A methionine in a loop, flanked by another methionine and a lysine, is the most distinctive residue of this site on a bacterial coenzyme Q-binding protein COQ10 START domain-containing protein. A proline-containing loop and a largely hydrophobic stretch of helix complete the surface. Every statement about binding here came from a predicted score for the interface, and the structures too were computed, not measured.

Target sequence: MAKAEYSQTVDVPLEKFFDTIVGYENYPQFVEGCKKVEVERKAAGHAVVKYHVSMMKDLWYRLEQTEDRASGKMSWKLIDSDTLKSNVGEWTLKPGKNPNQTDIDYKLDIEFNIPVPGFILSKLVKGSLPAMVKSFEKFAKTGK

Starting minibinder: MKYFTVDENGELREISREEFLELAADLGEDARIVFFTEDFGISSRYNPETDTLTVVYTWKEDGEEYELVIVEKQ

Folding the sequences together gives this model.
Amino acid sequence: MAKAEYSQTVDVPLEKFFDTIVGYENYPQFVEGCKKVEVERKAAGHAVVKYHVSMMKDLWYRLEQTEDRASGKMSWKLIDSDTLKSNVGEWTLKPGKNPNQTDIDYKLDIEFNIPVPGFILSKLVKGSLPAMVKSFEKFAKTGK
Amino acid sequence: MKYFTVDENGELREISREEFLELAADLGEDARIVFFTEDFGISSRYNPETDTLTVVYTWKEDGEEYELVIVEKQ
Repeated sequence: MAKAEYSQTVDVPLEKFFDTIVGYENYPQFVEGCKKVEVERKAAGHAVVKYHVSMMKDLWYRLEQTEDRASGKMSWKLIDSDTLKSNVGEWTLKPGKNPNQTDIDYKLDIEFNIPVPGFILSKLVKGSLPAMVKSFEKFAKTGK
Repeated sequence: MKYFTVDENGELREISREEFLELAADLGEDARIVFFTEDFGISSRYNPETDTLTVVYTWKEDGEEYELVIVEKQ
């Protein structure tokens, strides 16, 4: 099991950054290792998203995503996967010091169904979060 | 440098360099670089002939370098 939390200020207005994090269809363009997503929008603020990702091997997982724009939160839990036992997490977005900035908090609790020590997985997850946030910020600003 | 694999319970077992190289033999030059930083690395290779995934993890801690190999039948 790997747990991580990461906080940063991004130079993107809140509503624009929120649009970026719920724009699942765009993830293959900028999310490292993300090959394909399949999005099923159920109701307002509710989606089922299947991700195809390249890590140690090619793997897939489906997440139930809940979007609460009023509170600035997007959360998820695992529906099923060929490799993950669990995947629970949340983005929390708050206004930054000025209208062009957003303070973000990212939480992730993930468990793989592979025989690797949890401290190794924690190193991987924690090491990847700053680069992930930078990728979202860049895509929000430039569309690339 | 210290070398490891995992036992059937997923716990680390220290091994010799010779045993490590035997377990990691499938990695070769065609290894996929999954993740690589100054302090941490992951490489993998899937061998279709044996239907196995070989993964090597490397990390540094307190001036010591560590390598872990896991071979898993798919």

The 74-residue binder met the target mainly through its β-strands. Mutations always refer to the binder, and each candidate was built on and compared with the current lead, initially the starting design.

## Candidate 1

The mutations p.Ile42Val and p.Glu72Ile changed residues that lay against target Leu124 and Pro115, respectively. Predicted affinity fell sharply. No reliable pose emerged, so the contacts offered no explanation, and neither mutation could be blamed individually.

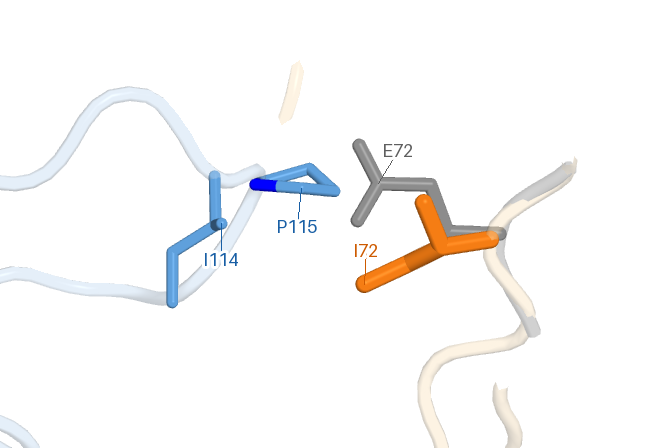
The mutation p.Glu72Ile near target Ile114 and Pro115, overlaid on the earlier pose, with the old side chain gray, the new one orange and target residues blue. The close-ups each come from a single predicted structure, whose polar contacts are dashed; a bond that most other predictions lack is treated as absent in the text.

## Candidate 2

This candidate combined p.Val34Glu, p.Tyr57Val and p.Leu68Ile. Val34 had touched target Met55 and Met56, Tyr57 target Val116 and Ile120, and Leu68 target Pro117 and Ile120. It was predicted to bind worse, and its placement was uncertain. A carboxylate beside the methionines may have been costly, as may the loss of the aromatic ring.

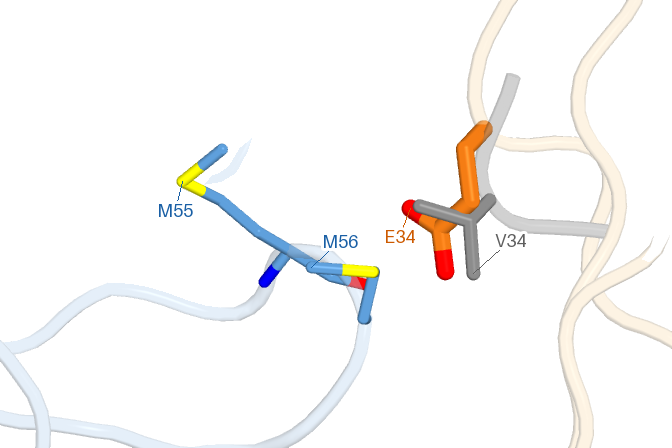
The mutation p.Val34Glu beside target Met55 and Met56.

## Candidate 3

Next came p.Arg32Val, p.Phe35Trp and p.Ile70Phe. Arg32 had hydrogen-bonded to target Ser54 and the Met55 backbone and formed a salt bridge with Asp58. Phe35 had covered target Leu124, Gly127 and Ser128, while Ile70 met target Pro115 and Val116. The set was computed to be highly unfavorable, with no dependable pose. Valine could not supply arginine's polar bonds, and the larger rings may have crowded the interface.

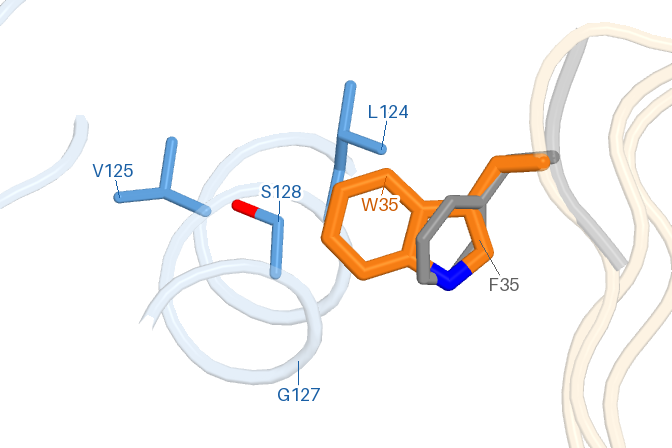
The mutation p.Phe35Trp near target Leu124, Gly127 and Ser128, overlaid on the earlier pose.

## Candidate 4

Here p.Arg32Glu replaced the partner of target Ser54, Met55 and Asp58, and p.Leu53Gln replaced a leucine against target Met56 and Lys57. The result was far inferior by the score and could not be placed confidently. While Arg32 was engaged with target Asp58, reversing its charge plausibly exchanged attraction for repulsion.

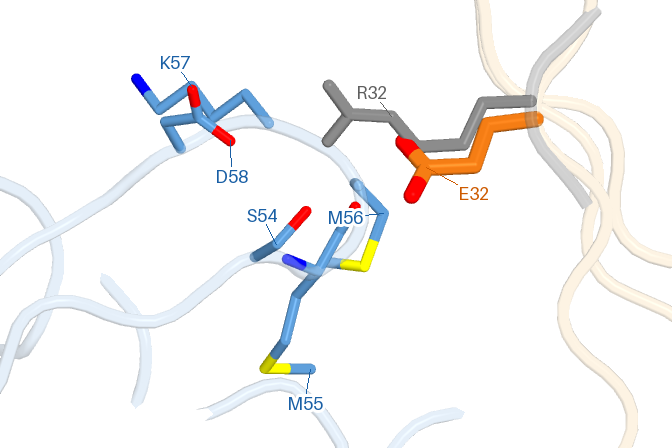
The mutation p.Arg32Glu near target Ser54, Met55 and Asp58, overlaid on the earlier pose.

## Candidate 5

Two small residues grew through p.Gly10Leu and p.Ser44Tyr. Gly10 had only grazed target Pro117, whereas Ser44 lay against target Met56 and hydrogen-bonded to its backbone. The pair was predicted to be deleterious, and the pose was unresolved. Tyrosine's hydroxyl sits much farther out than serine's and probably could not make the same bond.

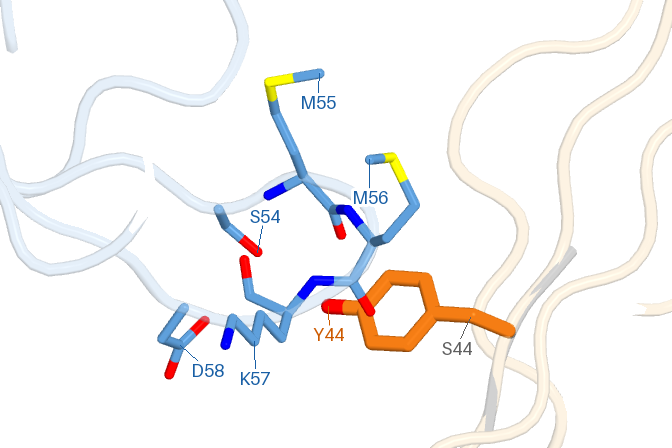
The mutation p.Ser44Tyr near target Met56, overlaid on the earlier pose.

## Candidate 6

In the fifth strand, p.Val55Ile altered a contact with target Met56, and p.Tyr57Phe altered the ring against target Val116 and Ile120. Predicted affinity rose substantially, making this the current lead.

Ile55 retained target Met56 and also reached Ile114. Phe57 kept the tyrosine's partners, while Leu53 lost touch with target Met56. An added methylene may have filled spare room, and removing a hydroxyl may have lowered the cost of burying the ring. Their separate contributions were unknown.

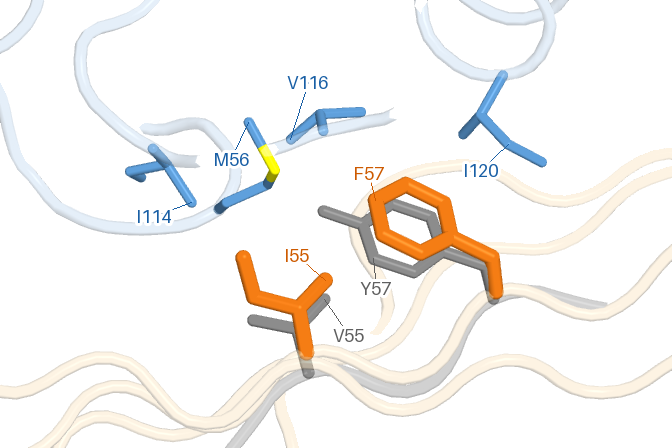
The mutations p.Val55Ile and p.Tyr57Phe among target Met56, Ile114, Val116 and Ile120.

## Candidate 7

This candidate carried p.Phe35Arg, p.Leu53Gln and p.Glu72Ile. The outgoing phenylalanine had rested on target Leu124, Gly127 and Ser128, the leucine on target Lys57, and the glutamate on target Pro115. It was predicted to bind better and became the current lead.

Arg35 only brushed target Glu32, Met55, Leu124 and Ser128. Gln53 stayed against target Lys57, and Ile72 met target Ile114. Ser44 lost its packing on target Met56, and Gln74 its hydrogen bond to target Lys57. The new contact between isoleucines may have helped, although no mutation was isolated. Both p.Leu53Gln and p.Glu72Ile had appeared in inferior candidates, with different companions and on a different lead.

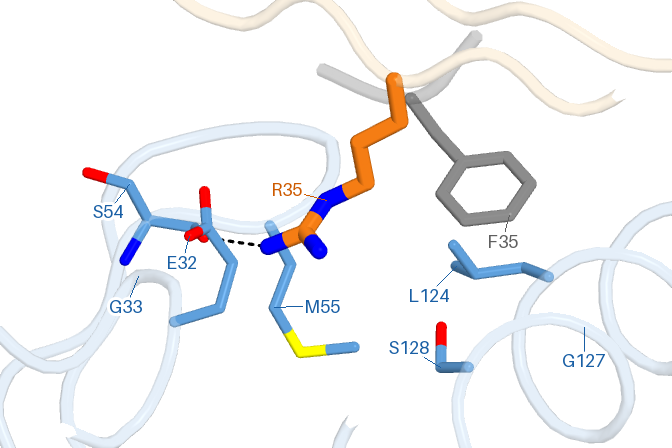
The mutation p.Phe35Arg near target Glu32, Met55, Leu124 and Ser128.

## Candidate 8

The mutations p.Asp7Leu, p.Leu68Arg and p.Ile72Tyr all faced one target loop, where Asp7 skimmed Pro115, Leu68 touched Pro117 and Ile72 touched Ile114. Together they were predicted to be strongly deleterious, leaving no trustworthy pose. This nonpolar loop probably offered little compensation for arginine's charge, and tyrosine may have been too bulky.

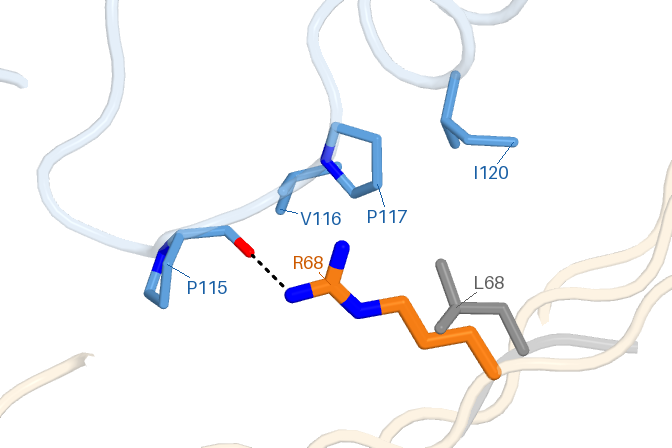
The mutation p.Leu68Arg near target Pro115, Val116, Pro117 and Ile120.

## Candidate 9

Leu12, against target Pro117 and Phe119, underwent p.Leu12Lys, while Ile42, against target Met56 and Leu124, underwent p.Ile42Pro. A steep fall in predicted affinity followed, with no settled pose. Lysine brought charge to a hydrophobic patch, and proline, lacking a backbone NH, may have disrupted the fourth strand.

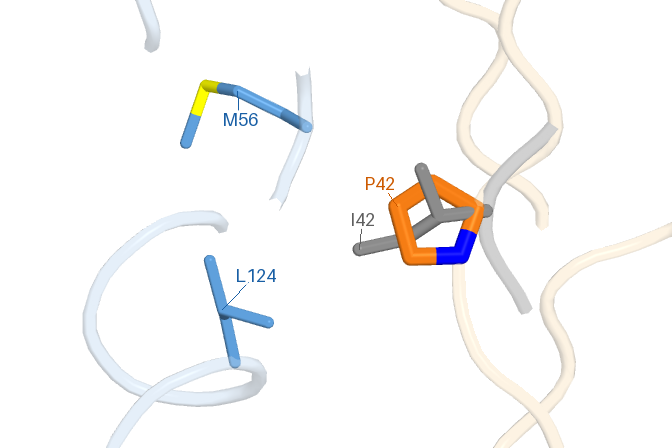
The mutation p.Ile42Pro near target Met56 and Leu124, overlaid on the earlier pose.

## Candidate 10

The next set was p.Arg32Phe, p.Phe40His and p.Ser44Ala. By now Arg32 had no consistent target partner, but Phe40 lay across target Ile120, Lys123 and Leu124, and Ser44 still bonded to the target's Met56 backbone. The candidate was predicted to bind much worse and lacked a credible pose. Histidine probably suited the helix less well than a nonpolar ring, and alanine removed the bonding hydroxyl.

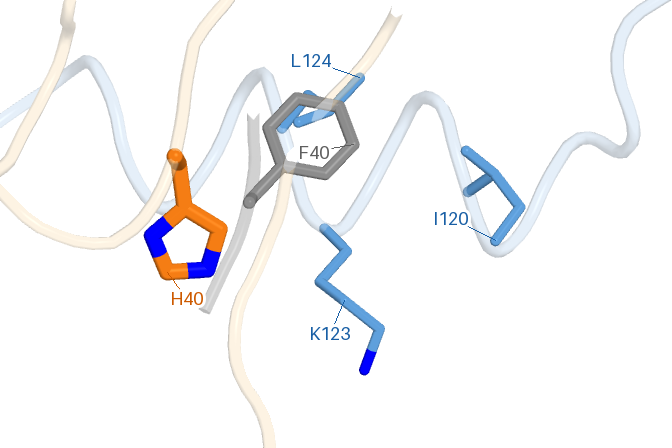
The mutation p.Phe40His beside target Ile120, Lys123 and Leu124.

## Candidate 11

Two earlier mutations were now paired: p.Arg32Glu, at a residue without a steady target contact, and p.Ile42Val, at one touching target Met56 and Leu124. This combination was superior by the score and was carried forward as the current lead.

Binder Glu32 also had no steady partner, and Val42 kept target Met56 while losing Leu124. These contacts did not explain the gain. Unlike in candidate 4, however, Arg32 had no salt bridge to lose, which may have made charge reversal tolerable.

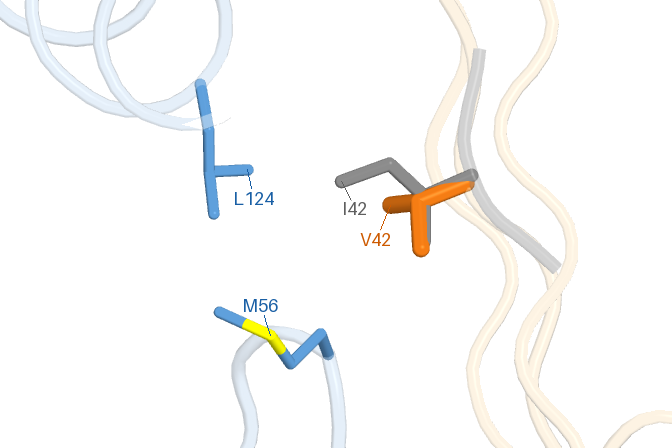
The mutation p.Ile42Val near target Met56 and Leu124.

## Candidate 12

Side chains were shortened by p.Arg35Asn, p.Ile55Ala and p.Ile72Gly. Arg35 had lightly touched target Glu32, Ser54 and Met55, while Ile55 met target Met56 and Ile72 met target Ile114. The changes were computed to be very unfavorable.

None of the replacements held a steady contact. Binder Ile33, Val42 and Phe57 also lost target Lys57, Met56 and Val116, respectively. Phe36 gained target Gly127 and Ser128, and Gln53 gained target Met56, but this apparently did not make up for the missing hydrophobic bulk.

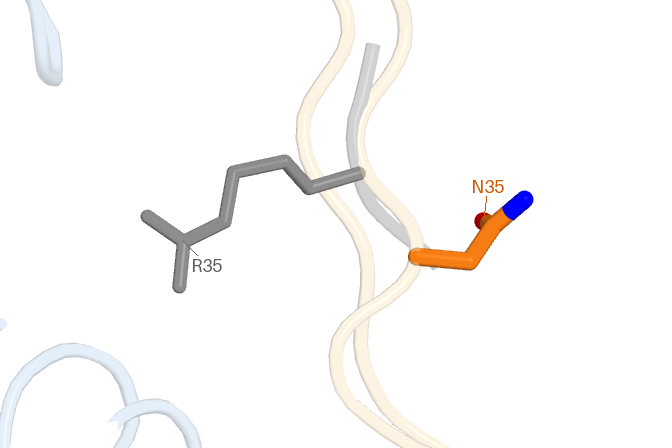
The mutation p.Arg35Asn, with the old binder overlaid on the new pose and no target residue near enough to draw.

## Candidate 13

With p.Gln53Arg and p.Ile70Met, residues against target Lys57 and Val116, respectively, were lengthened. Predicted affinity dropped markedly. Both replacements kept the same partners, so the contacts did not account for the drop. Arginine beside lysine may have been repelled, or flexible methionine may have fitted less snugly than isoleucine.

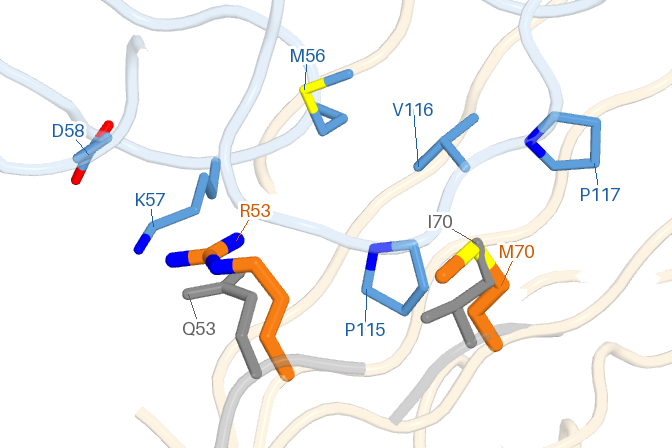
The mutations p.Gln53Arg and p.Ile70Met near target Lys57 and Val116.

## Candidate 14

In the sixth strand, p.Leu68Asn and p.Ile70Val changed the partners of target Pro117 and Val116. By the score, this candidate was greatly inferior.

Asn68 touched target Ile120 instead of Pro117, and Val70 touched target Pro115 and Val116. Binder Ile33 lost target Lys57, and binder Glu32 came close to the similarly charged target Asp58. Reduced nonpolar cover of the loop and this repulsion may both have contributed.

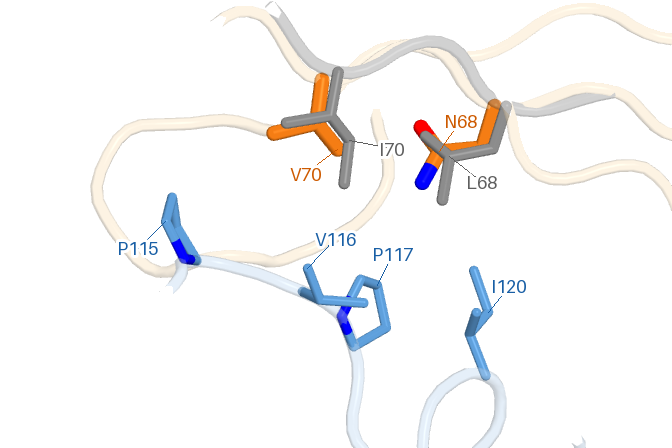
The mutations p.Leu68Asn and p.Ile70Val near target Pro115, Val116, Pro117 and Ile120.

## Candidate 15

The mutations p.Val6Tyr and p.Ile70Arg replaced branched residues against target Pro117 and Val116, respectively. They were predicted to be severely deleterious, and no convincing pose was found. The loop may have lacked room for tyrosine, and valine on the target offered nothing to balance arginine's charge.

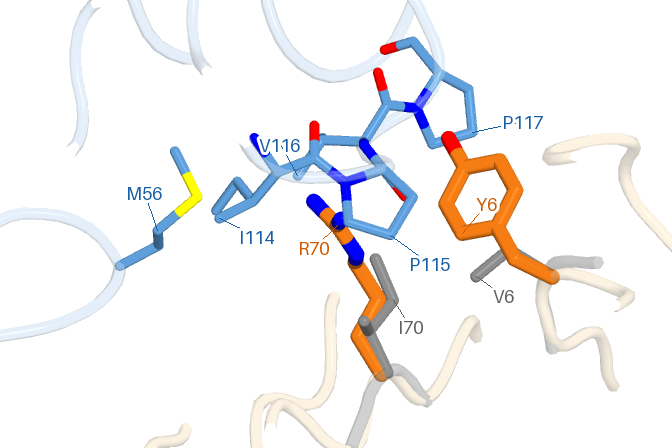
The mutations p.Val6Tyr and p.Ile70Arg near target Val116 and Pro117, overlaid on the earlier pose.

## Candidate 16

Here p.Phe40Tyr added a hydroxyl to the ring on target Ile120, Lys123 and Leu124, and p.Gln53Met changed the neighbor of target Lys57. Binding was predicted to be far worse.

Tyr40 retained only target Leu124, while Met53 stayed on target Lys57. Ser44 lost its bond to the target's Met56 backbone, and Ile33 lost target Lys57. Val34 gained target Ser54, and binder Glu32 formed a salt bridge with target Lys35 but also approached Asp58. The hydroxyl may have displaced the ring, consistent with a preference for a wholly nonpolar side chain there.

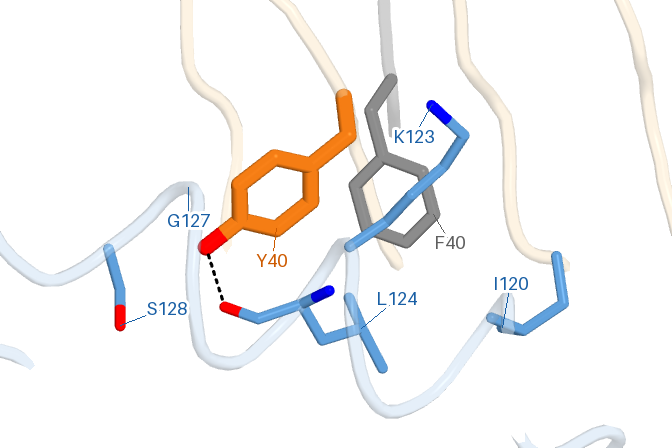
The mutation p.Phe40Tyr near target Ile120, Lys123 and Leu124.

## Candidate 17

Charges were introduced by p.Leu12Asp and p.Trp59Lys. Leu12 had contacted target Pro117 and Phe119, and Trp59 had spanned target Phe119, Ile120 and Lys123. The pair was computed to be strongly unfavorable, with no reliable placement. Both mutations removed hydrophobic partners of target Phe119, and the new lysine may also have been repelled by target Lys123.

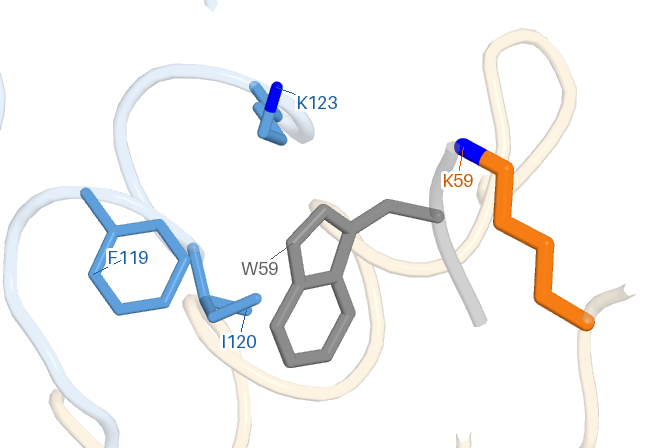
The mutation p.Trp59Lys near target Phe119, Ile120 and Lys123, overlaid on the earlier pose.

## The resulting design

Candidate 11 was the best overall. It was predicted to bind far better than the start, and its modelled interface was confident. It carried p.Arg32Glu, p.Phe35Arg, p.Ile42Val, p.Leu53Gln, p.Val55Ile, p.Tyr57Phe and p.Glu72Ile.

Final sequence: MKYFTVDENGELREISREEFLELAADLGEDAEIVRFTEDFGVSSRYNPETDTQTIVFTWKEDGEEYELVIVIKQ

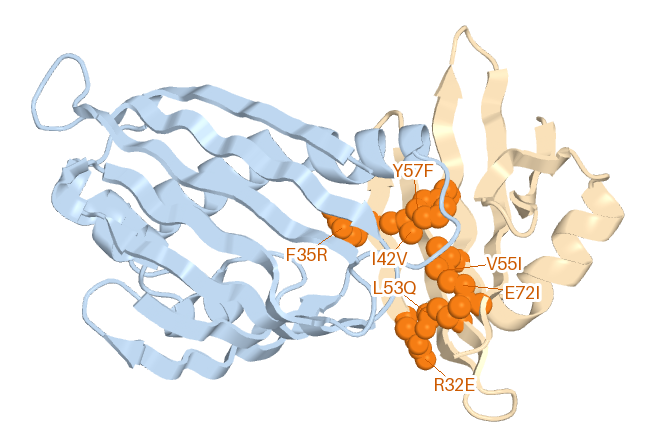
The final complex, with the target pale blue, the binder pale orange and side chains that differ from the start as orange spheres.

Because mutations always came in groups, preferences at single positions remained inferences. Around target Met56, the predictions favored nonpolar Val42, Ile55 and Phe57, with Ser44 supplying a small hydrogen-bonding group for the target backbone. Beside target Lys57, they favored uncharged Ile33 and Gln53.

Along the target loop from Ile114 to Pro117, the favored binder residues were branched and aliphatic: Ile72, Ile70, Leu68 and Val6. On the target's helical surface from Phe119 to Leu124, they were Leu12 and the aromatic Phe40, Phe57 and Trp59. Binder positions 32 and 35 accommodated charge once they made little contact with the target.

The predictions argued against charges on the hydrophobic patches, polar rings at binder position 40, proline within the fourth strand, and drastic changes in the size of contacting side chains. Above all, they favored closely fitted nonpolar cover of target Met56, the proline-containing loop and the adjoining helix.